# Designing a minibinder against a DUF1122 protein

The target is a DUF1122 domain-containing protein from Thermoproteaceae.

Target sequence: MFIDIEAFAPLKAVVKRGRFKEEYNVELFLEGERLCHVKIFTGRPPYYTPWAEVFNINPVFIGTEWEEKIYCALHRLMSPGDILYVEYVDDRETFIALQKGEAPEATRLGALLRKCGFKIVKNWYHPEGGLEGGMKLQAVKV

Starting binder sequence: GSYFKNKRRENLSPKEKKLLEIIEKREKIIKEMLDAVEDKDEEIADELWKELIQLKFIKRFLF

Predicted structure:
Amino acid sequence: MFIDIEAFAPLKAVVKRGRFKEEYNVELFLEGERLCHVKIFTGRPPYYTPWAEVFNINPVFIGTEWEEKIYCALHRLMSPGDILYVEYVDDRETFIALQKGEAPEATRLGALLRKCGFKIVKNWYHPEGGLEGGMKLQAVKV
Amino acid sequence: GSYFKNKRRENLSPKEKKLLEIIEKREKIIKEMLDAVEDKDEEIADELWKELIQLKFIKRFLF
């Protein structure tokens, strides 16, 4: 996986190197308004698969075309087998559905991710994620 | 769940006690919110959802 900020256009992407040389922090903006933070690991062959992790989507954009644009842009940057993590499921509808044990692929967020070309792997509630004890979701590019 | 495995509550550090209190509060709010949704009490469910989201920000001050 390589960082191509044009995949996010017309969103502005501010990219900073992370803790490791394969790790990047991407802040996405729409006309000056922050949308989300994405952490990207470009991989370390042969043992470490590339992944992207979406954090802190601004609630104003949940359910809008901009939420879809973020995930579909990530899908274009990824290769088959690359992993997508949603760090925190922050839309109430999807959160409730998952807490009730509904299939993650049938939820609002699951359907959005499948529309962008992801396969949903699993979801889990992580109370030991500490104070952000939250619903998480894992998907993969197929 | 298994919060702070292998430790009794009275042996937790002040930080660990705070974390456990917040985890337990979050679980209680989630249960109450799901009950409110089932009862179709949307105003109560929204208030509980807002409270749940507010707990998310407390972690930023501890880590």
């Amino acid at each position: 996986m390589f960082i191509d900020i044009e995949a996010f256009a017309p969103l502005k992407a501010v990219v900073k190197r992370g803790r490791f040389k394969e790790e990047y922090n991407v802040e996405l903006f729409l006309e000056g308004e922050r949308l989300c933070h994405v952490k990207i690991f470009t991989g370390r062959p042969p043992y470490y698969t590339p992944w992207a992790e979406v954090f802190n989507i601004n609630p104003v954009f949940i359910g809008t075309e901009w939420e879809e644009k973020i995930y579909c842009a990530l899908h274009r940057l990824m290769s088959p087998g690359d992993i997508l993590y949603v760090e925190y499921v922050d839309d109430r509808e999807t959160f409730i559905a998952l807490q009730k044990g509904e299939a993650p692929e049938a939820t609002r967020l699951g359907a959005l991710l499948r529309k962008c070309g992801f396969k949903i792997v699993k979801n889990w509630y992580h109370p030991e994620g500490g104070l952000e004890g939250g619903m998480k979701l894992q998907a993969v590019k197929v | 769940g298994s919060y702070f495995k292998n430790k009794r509550r009275e042996n937790l550090s002040p930080k660990e006690k705070k974390l456990l209190e917040i985890i337990e509060k979050r679980e209680k709010i989630i249960k109450e919110m799901l009950d409110a949704v089932e009862d179709k009490d949307e105003e109560i469910a929204d208030e509980l959802w807002k409270e749940l989201i507010q707990l998310k920000f407390i972690k930023r001050f501890l880590f």

All structures and binding effects described here are predicted by computation, and none has been measured.

## Trial 1: E27K, V37A and E42D

E27K reverses a charge and V37A trims a side chain in the binder's second helix, while E42D shortens an acid in the third. The starting design has no reliable placement on the target, so the old residues have no known partners. The modelled interaction gets weaker. The variant is also unplaced, leaving no contacts to explain why.

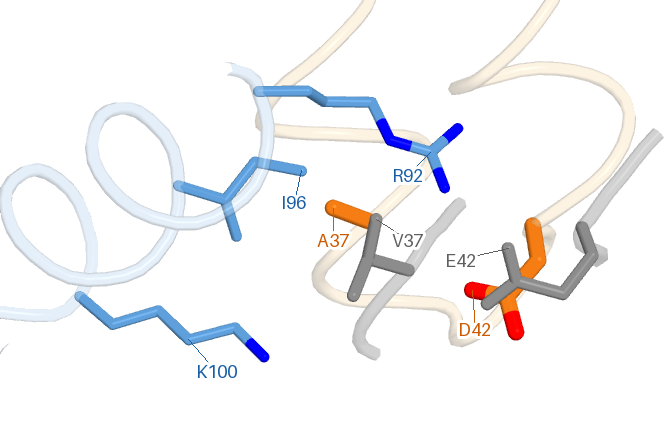
V37A and E42D near target R92, I96 and K100, with old side chains gray, new ones orange and target residues blue. These views use one predicted model apiece and draw its polar contacts as dashes; only those that persist from model to model count as bonds in the text.

## Trial 2: I30M and L34V

Two hydrophobic residues a turn apart on helix 2, neither with known contacts, become a flexible methionine and a smaller valine. The pair is predicted to weaken binding, and the binder's position remains uncertain.

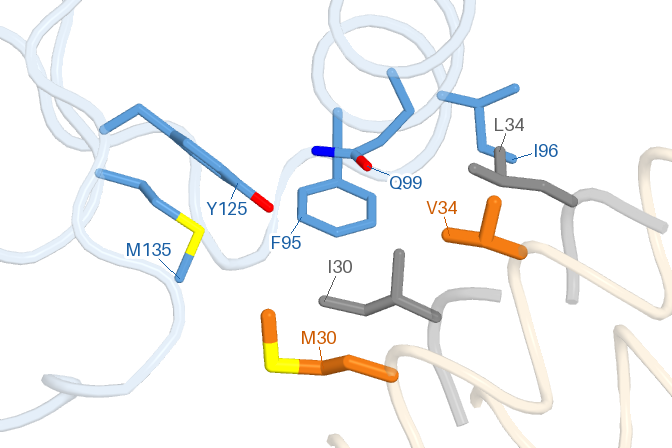
I30M and L34V with target F95, I96, Q99, Y125 and M135.

## Trial 3: L19G, R26K and W49K

Still working from the unplaced start, this trial puts glycine and lysine into helix 2 and swaps a tryptophan in helix 3 for lysine. The result is a predicted loss, again without a dependable pose. Glycine tends to destabilize helices and lysine lacks tryptophan's broad ring, so either could contribute.

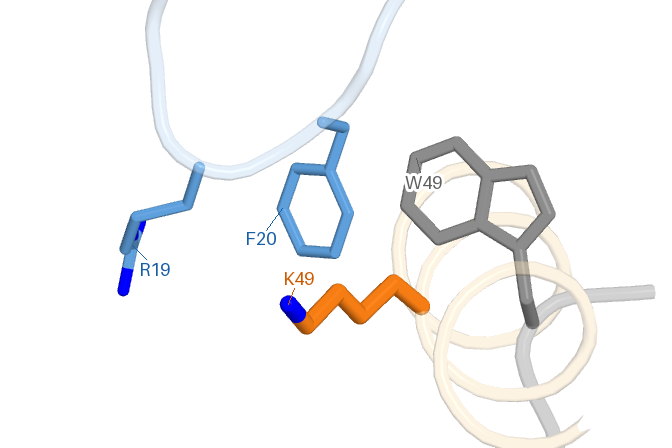
W49K with target R19 and F20, the old binder overlaid on the new pose.

## Trial 4: I30V and L34F

The same two helix 2 positions, partners still unknown, now receive a smaller side chain at 30 and an aromatic one at 34. Predicted binding weakens, and no credible pose emerges to show why.

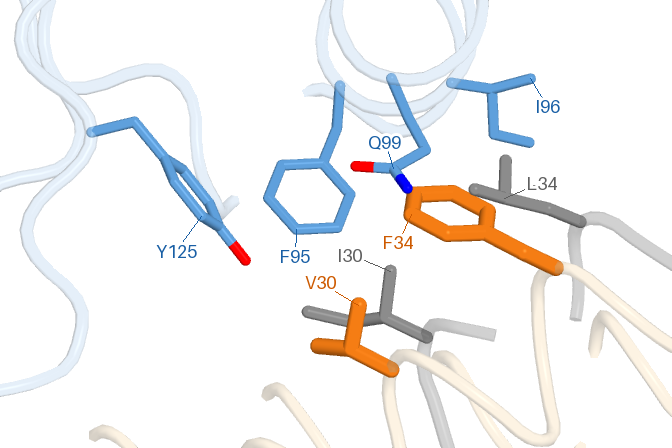
I30V and L34F with target F95, I96, Q99 and Y125.

## Trial 5: L55I, I58V and R60D

Helix 3 takes two conservative hydrophobic changes and a charge reversal, all at residues without established contacts. The modelled interaction is about the same and the binder stays unplaced, so the start remains the running best.

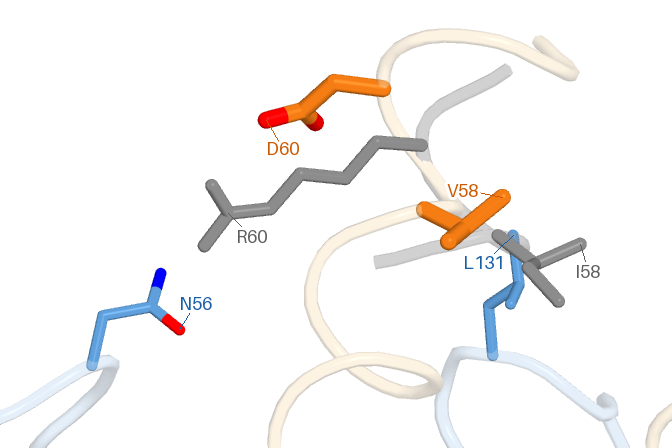
I58V and R60D with target N56 and L131.

## Trial 6: G1S and K59Q

G1S alters the binder's first residue, and K59Q removes a positive charge late in helix 3. Neither old residue has a known partner. The modelled interaction gets stronger, and this becomes the running best.

The binder now has a defined pose, in which its Q59 hydrogen-bonds to the backbone of target P127 while S1 makes no lasting contact. Glutamine's amide may help locate the helix, though the two changes are not tested separately.

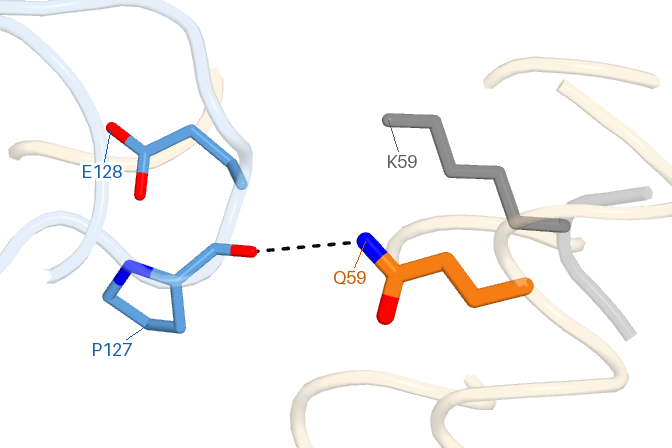
K59Q with target P127 and E128, the old binder overlaid on the new pose.

## Trial 7: R26M, E38F and E42L

Three charged binder residues become hydrophobic. R26 hydrogen-bonds to the backbone of target P127, E42 forms a salt bridge with target R92, and E38 has no regular partner. The predicted loss is large, and the defined pose disappears. Methionine and leucine cannot reproduce those polar links, which probably help hold the binder in place.

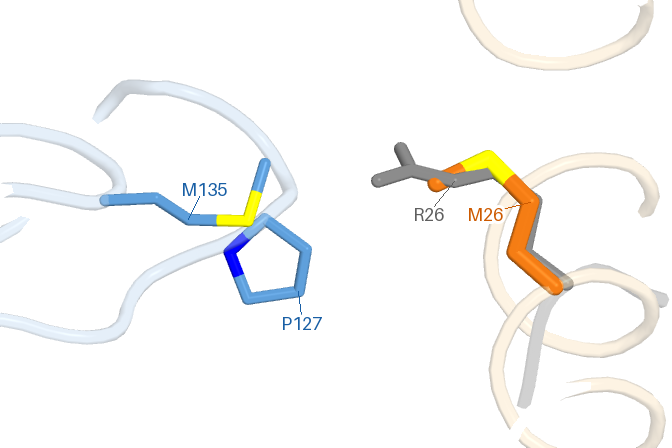
R26M with target P127 and M135, the variant overlaid on the earlier pose.

## Trial 8: M33L, L52Y and F63N

Binder M33 rests against target F95 and I96, L52 also meets F95, and the terminal F63 has no steady partner. Replacing all three leaves predicted binding essentially unchanged, and the changes are not kept.

The pose shifts: L33 only grazes target I96, Y52 brushes F95 and G134, and N63 lies against L131. Binder R26 and Q59 lose their bonds to target P127, and L34 leaves target Q99. The new contact may offset these losses.

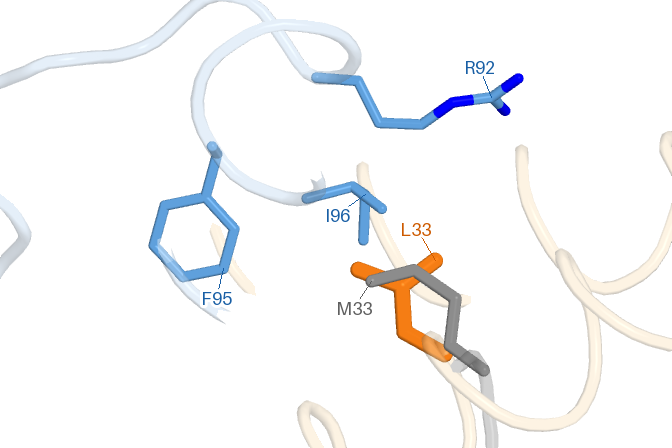
M33L with target R92, F95 and I96.

## Trial 9: V37A, L52Y and K56R

Binder V37 lightly touches target R92, I96 and K100, L52 sits against F95, and K56 hydrogen-bonds to the backbone of V89. Changing them together is predicted to strengthen binding, and all three changes enter the running best.

In a shifted pose, binder R56 hydrogen-bonds to target N56, lies against Y88 and forms a salt bridge with D90. A37 and Y52 make only glancing contacts. Binder E27 gains packing against target Y125 and P127, although Q59 loses its P127 bond. Arginine's broad, charged tip is a plausible source of the gain, since it can engage an acid and a ring at once.

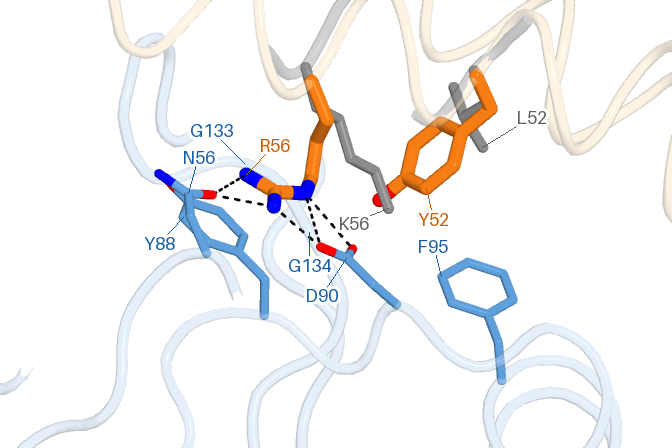
K56R and L52Y with target N56, Y88, D90, F95, G133 and G134, the old binder overlaid on the new pose.

## Trial 10: E21D and I53Q

E21D shortens a helix 2 acid with no steady target contact. I53Q puts an amide where isoleucine leans on target D90. The modelled interaction weakens.

Binder Q53 hydrogen-bonds to the backbone of target D90 and meets P59, and binder D46 gains a salt bridge with target R92. However, E27 loses its packing on target Y125 and P127, and R26 leaves target G133. New bonds in one place may not repay lost packing in another.

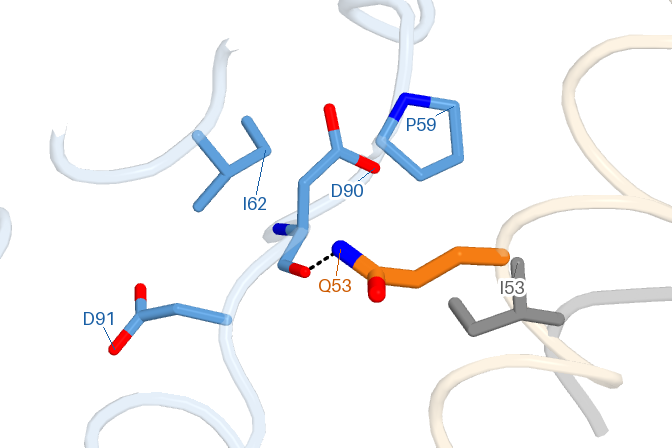
I53Q with target P59, I62, D90 and D91.

## Trial 11: R56K, F57W and Q59W

All three changes lie in helix 3. Binder R56 engages target N56, Y88 and D90, F57 rests on N56 and P59, and Q59 touches L131 and hydrogen-bonds to its backbone. The outcome is a predicted loss.

K56 keeps target Y88 and D90 but drops the bond to N56, while W57 lies against N56 and N58. W59 still touches L131 without bonding to it. The missing hydrogen bonds may matter more than the added bulk.

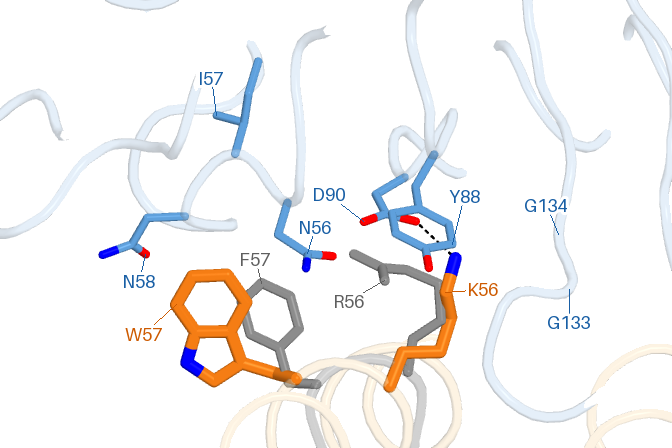
R56K and F57W with target N56, I57, N58, Y88, D90, G133 and G134.

## Trial 12: E27I, M33F and Y52V

Binder E27 hydrogen-bonds to target Y125 and packs against it and P127. M33 covers F95 and I96, while Y52 skims D90, F95 and G134. With all three replaced, the modelled interaction gets much weaker.

The binder adopts a different pose in which none of the new residues holds a contact. Isoleucine cannot accept the tyrosine's hydrogen bond, and a rigid ring at 33 may crowd the target helix.

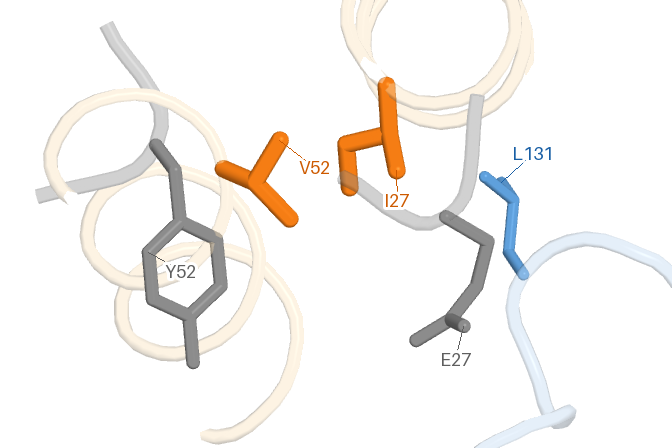
E27I and Y52V with target L131, the old binder overlaid on the new pose.

## Trial 13: F57A and R60K

F57A removes the ring lying against target N56 and P59. R60K replaces an arginine that sits close to the like-charged target R34. Predicted binding holds roughly steady, and the running best stays as it is.

A57 has no lasting contact, and K60 just reaches target N56 and Y88. Elsewhere gains and losses mix: binder E38 pairs with target K100, while R56 loses its bond to target N56. The ring at 57 appears dispensable.

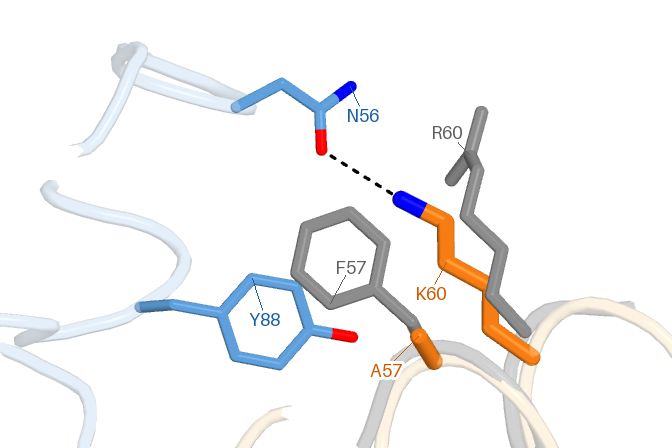
R60K and F57A with target N56 and Y88, the old binder overlaid on the new pose.

## Trial 14: I23V, D46M and F57D

Binder I23 rests on target G130, D46 grazes R92, and F57 meets N56 and P59. Their replacements are predicted to weaken binding.

M46 packs against target R92, but V23 only brushes P127 and G130, and D57 makes no steady contact. Since losing the ring was tolerated in trial 13, likelier causes are the smaller residue at 23, the lost charge at 46 or a new acid near target D90.

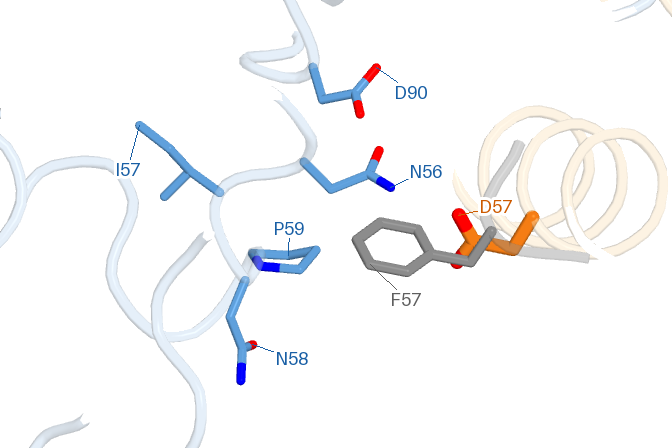
F57D with target N56, I57, N58, P59 and D90.

## Trial 15: M33W, W49M and Y52I

These binder residues surround target F95. M33 also touches I96, W49 spreads across D90, D91 and R92, and Y52 makes light contact. The changes bring a large predicted loss, and the binder can no longer be placed reliably.

Methionine probably cannot cover the surface that tryptophan does. As in trial 12, an aromatic at 33 accompanies a beta-branched residue at 52, so their effects cannot be separated.

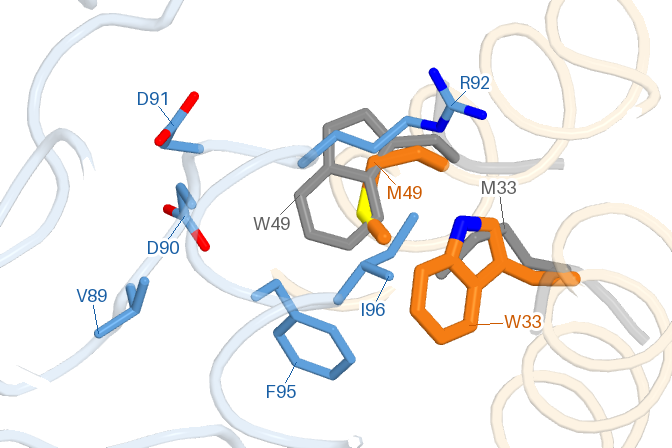
W49M and M33W with target V89, D90, D91, R92, F95 and I96, the variant overlaid on the earlier pose.

## Trial 16: E38D, I53Q and F63N

Binder E38 has no steady partner, I53 leans on target D90, and F63 now lies against target L131. The modelled interaction strengthens, making this the running best.

D38 forms a salt bridge with target K100, N63 hydrogen-bonds to the backbone of L131, and Q53 only skims D90. Binder R26 gains bonds to target Y125 and the E132 backbone, though R56 loses its bond to target N56. The added polar links may explain the gain. I53Q and F63N each appeared in a discarded variant, a reminder that a group's outcome is not a verdict on each member.

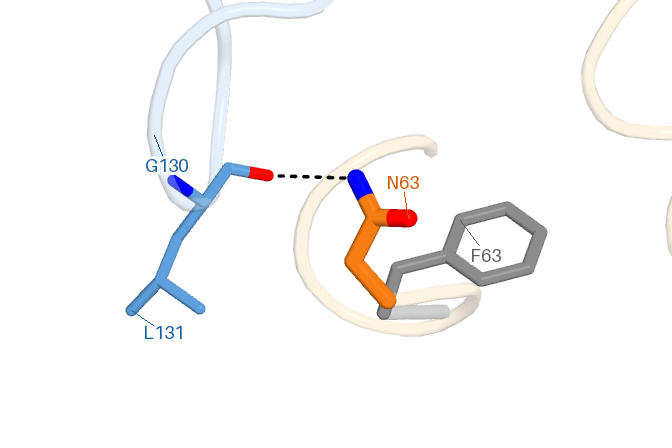
F63N with target G130 and L131, the old binder overlaid on the new pose.

## Trial 17: M33L, Q54R and F57K

Binder M33 contacts target R92, F95 and I96, while Q54 and, in this design, F57 have no steady partners. The three changes yield a predicted gain and are kept.

L33 packs against target F95 and I96, binder L34 loses contact with target K100, and neither R54 nor K57 holds a partner. These contacts do not explain the gain, although extra positive charge could suit the target's nearby acids.

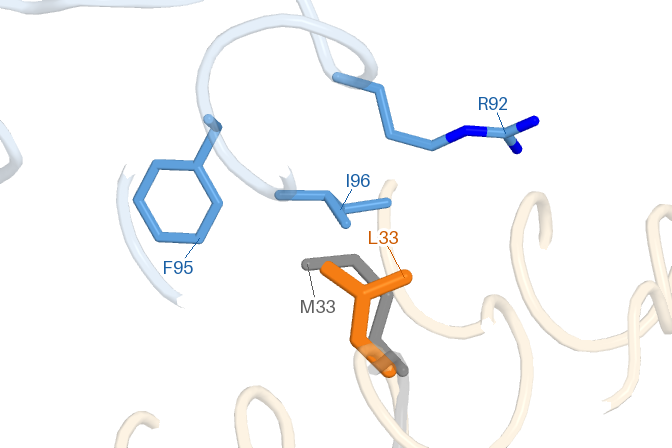
M33L with target R92, F95 and I96.

## What the target wants from a binder

The best design combines the changes from trials 6, 9, 16 and 17. It has a confidently modelled interface and is predicted to bind far more strongly than the start.

Final binder sequence: SSYFKNKRRENLSPKEKKLLEIIEKREKIIKELLDAADDKDEEIADELWKEYQRLRKIQRFLN

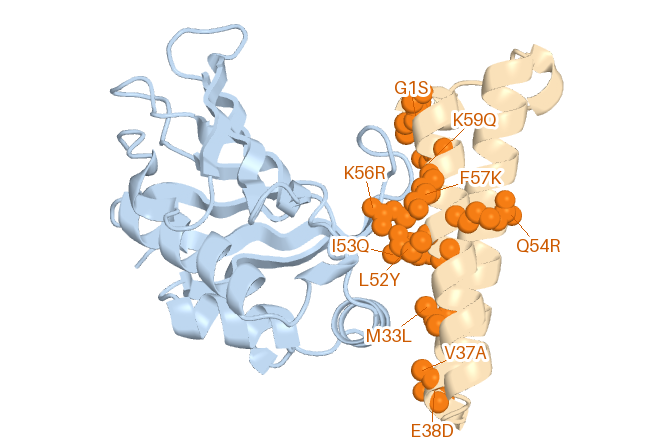
The final complex, with the target pale blue, the binder pale orange and side chains that differ from the start as orange spheres.

The predictions favor a hydrophobic center over target F95 and I96, formed by aliphatic binder residues I30, L33, L34 and A37 together with Y52. The broad ring of binder W49 extends it across target D90, D91 and R92.

Around that center, they favor matched charges: binder acids at 38 and 42 for target K100 and R92, arginine at 56 for target D90 and E132 and the Y88 ring, and arginine at 60 for E132. The target stretch from Y125 to E132 suits hydrogen-bonding side chains. Binder E27 bonds to target Y125, R26 to the backbones of P127 and E132, Q59 to that of P127, and N63 to that of L131.

The predictions argue against hydrophobic replacements at binder positions 26, 27, 42 and 59, against giving up W49, and against an aromatic at 33 paired with valine or isoleucine at 52. Because every trial combines changes, these preferences for individual positions remain inferences.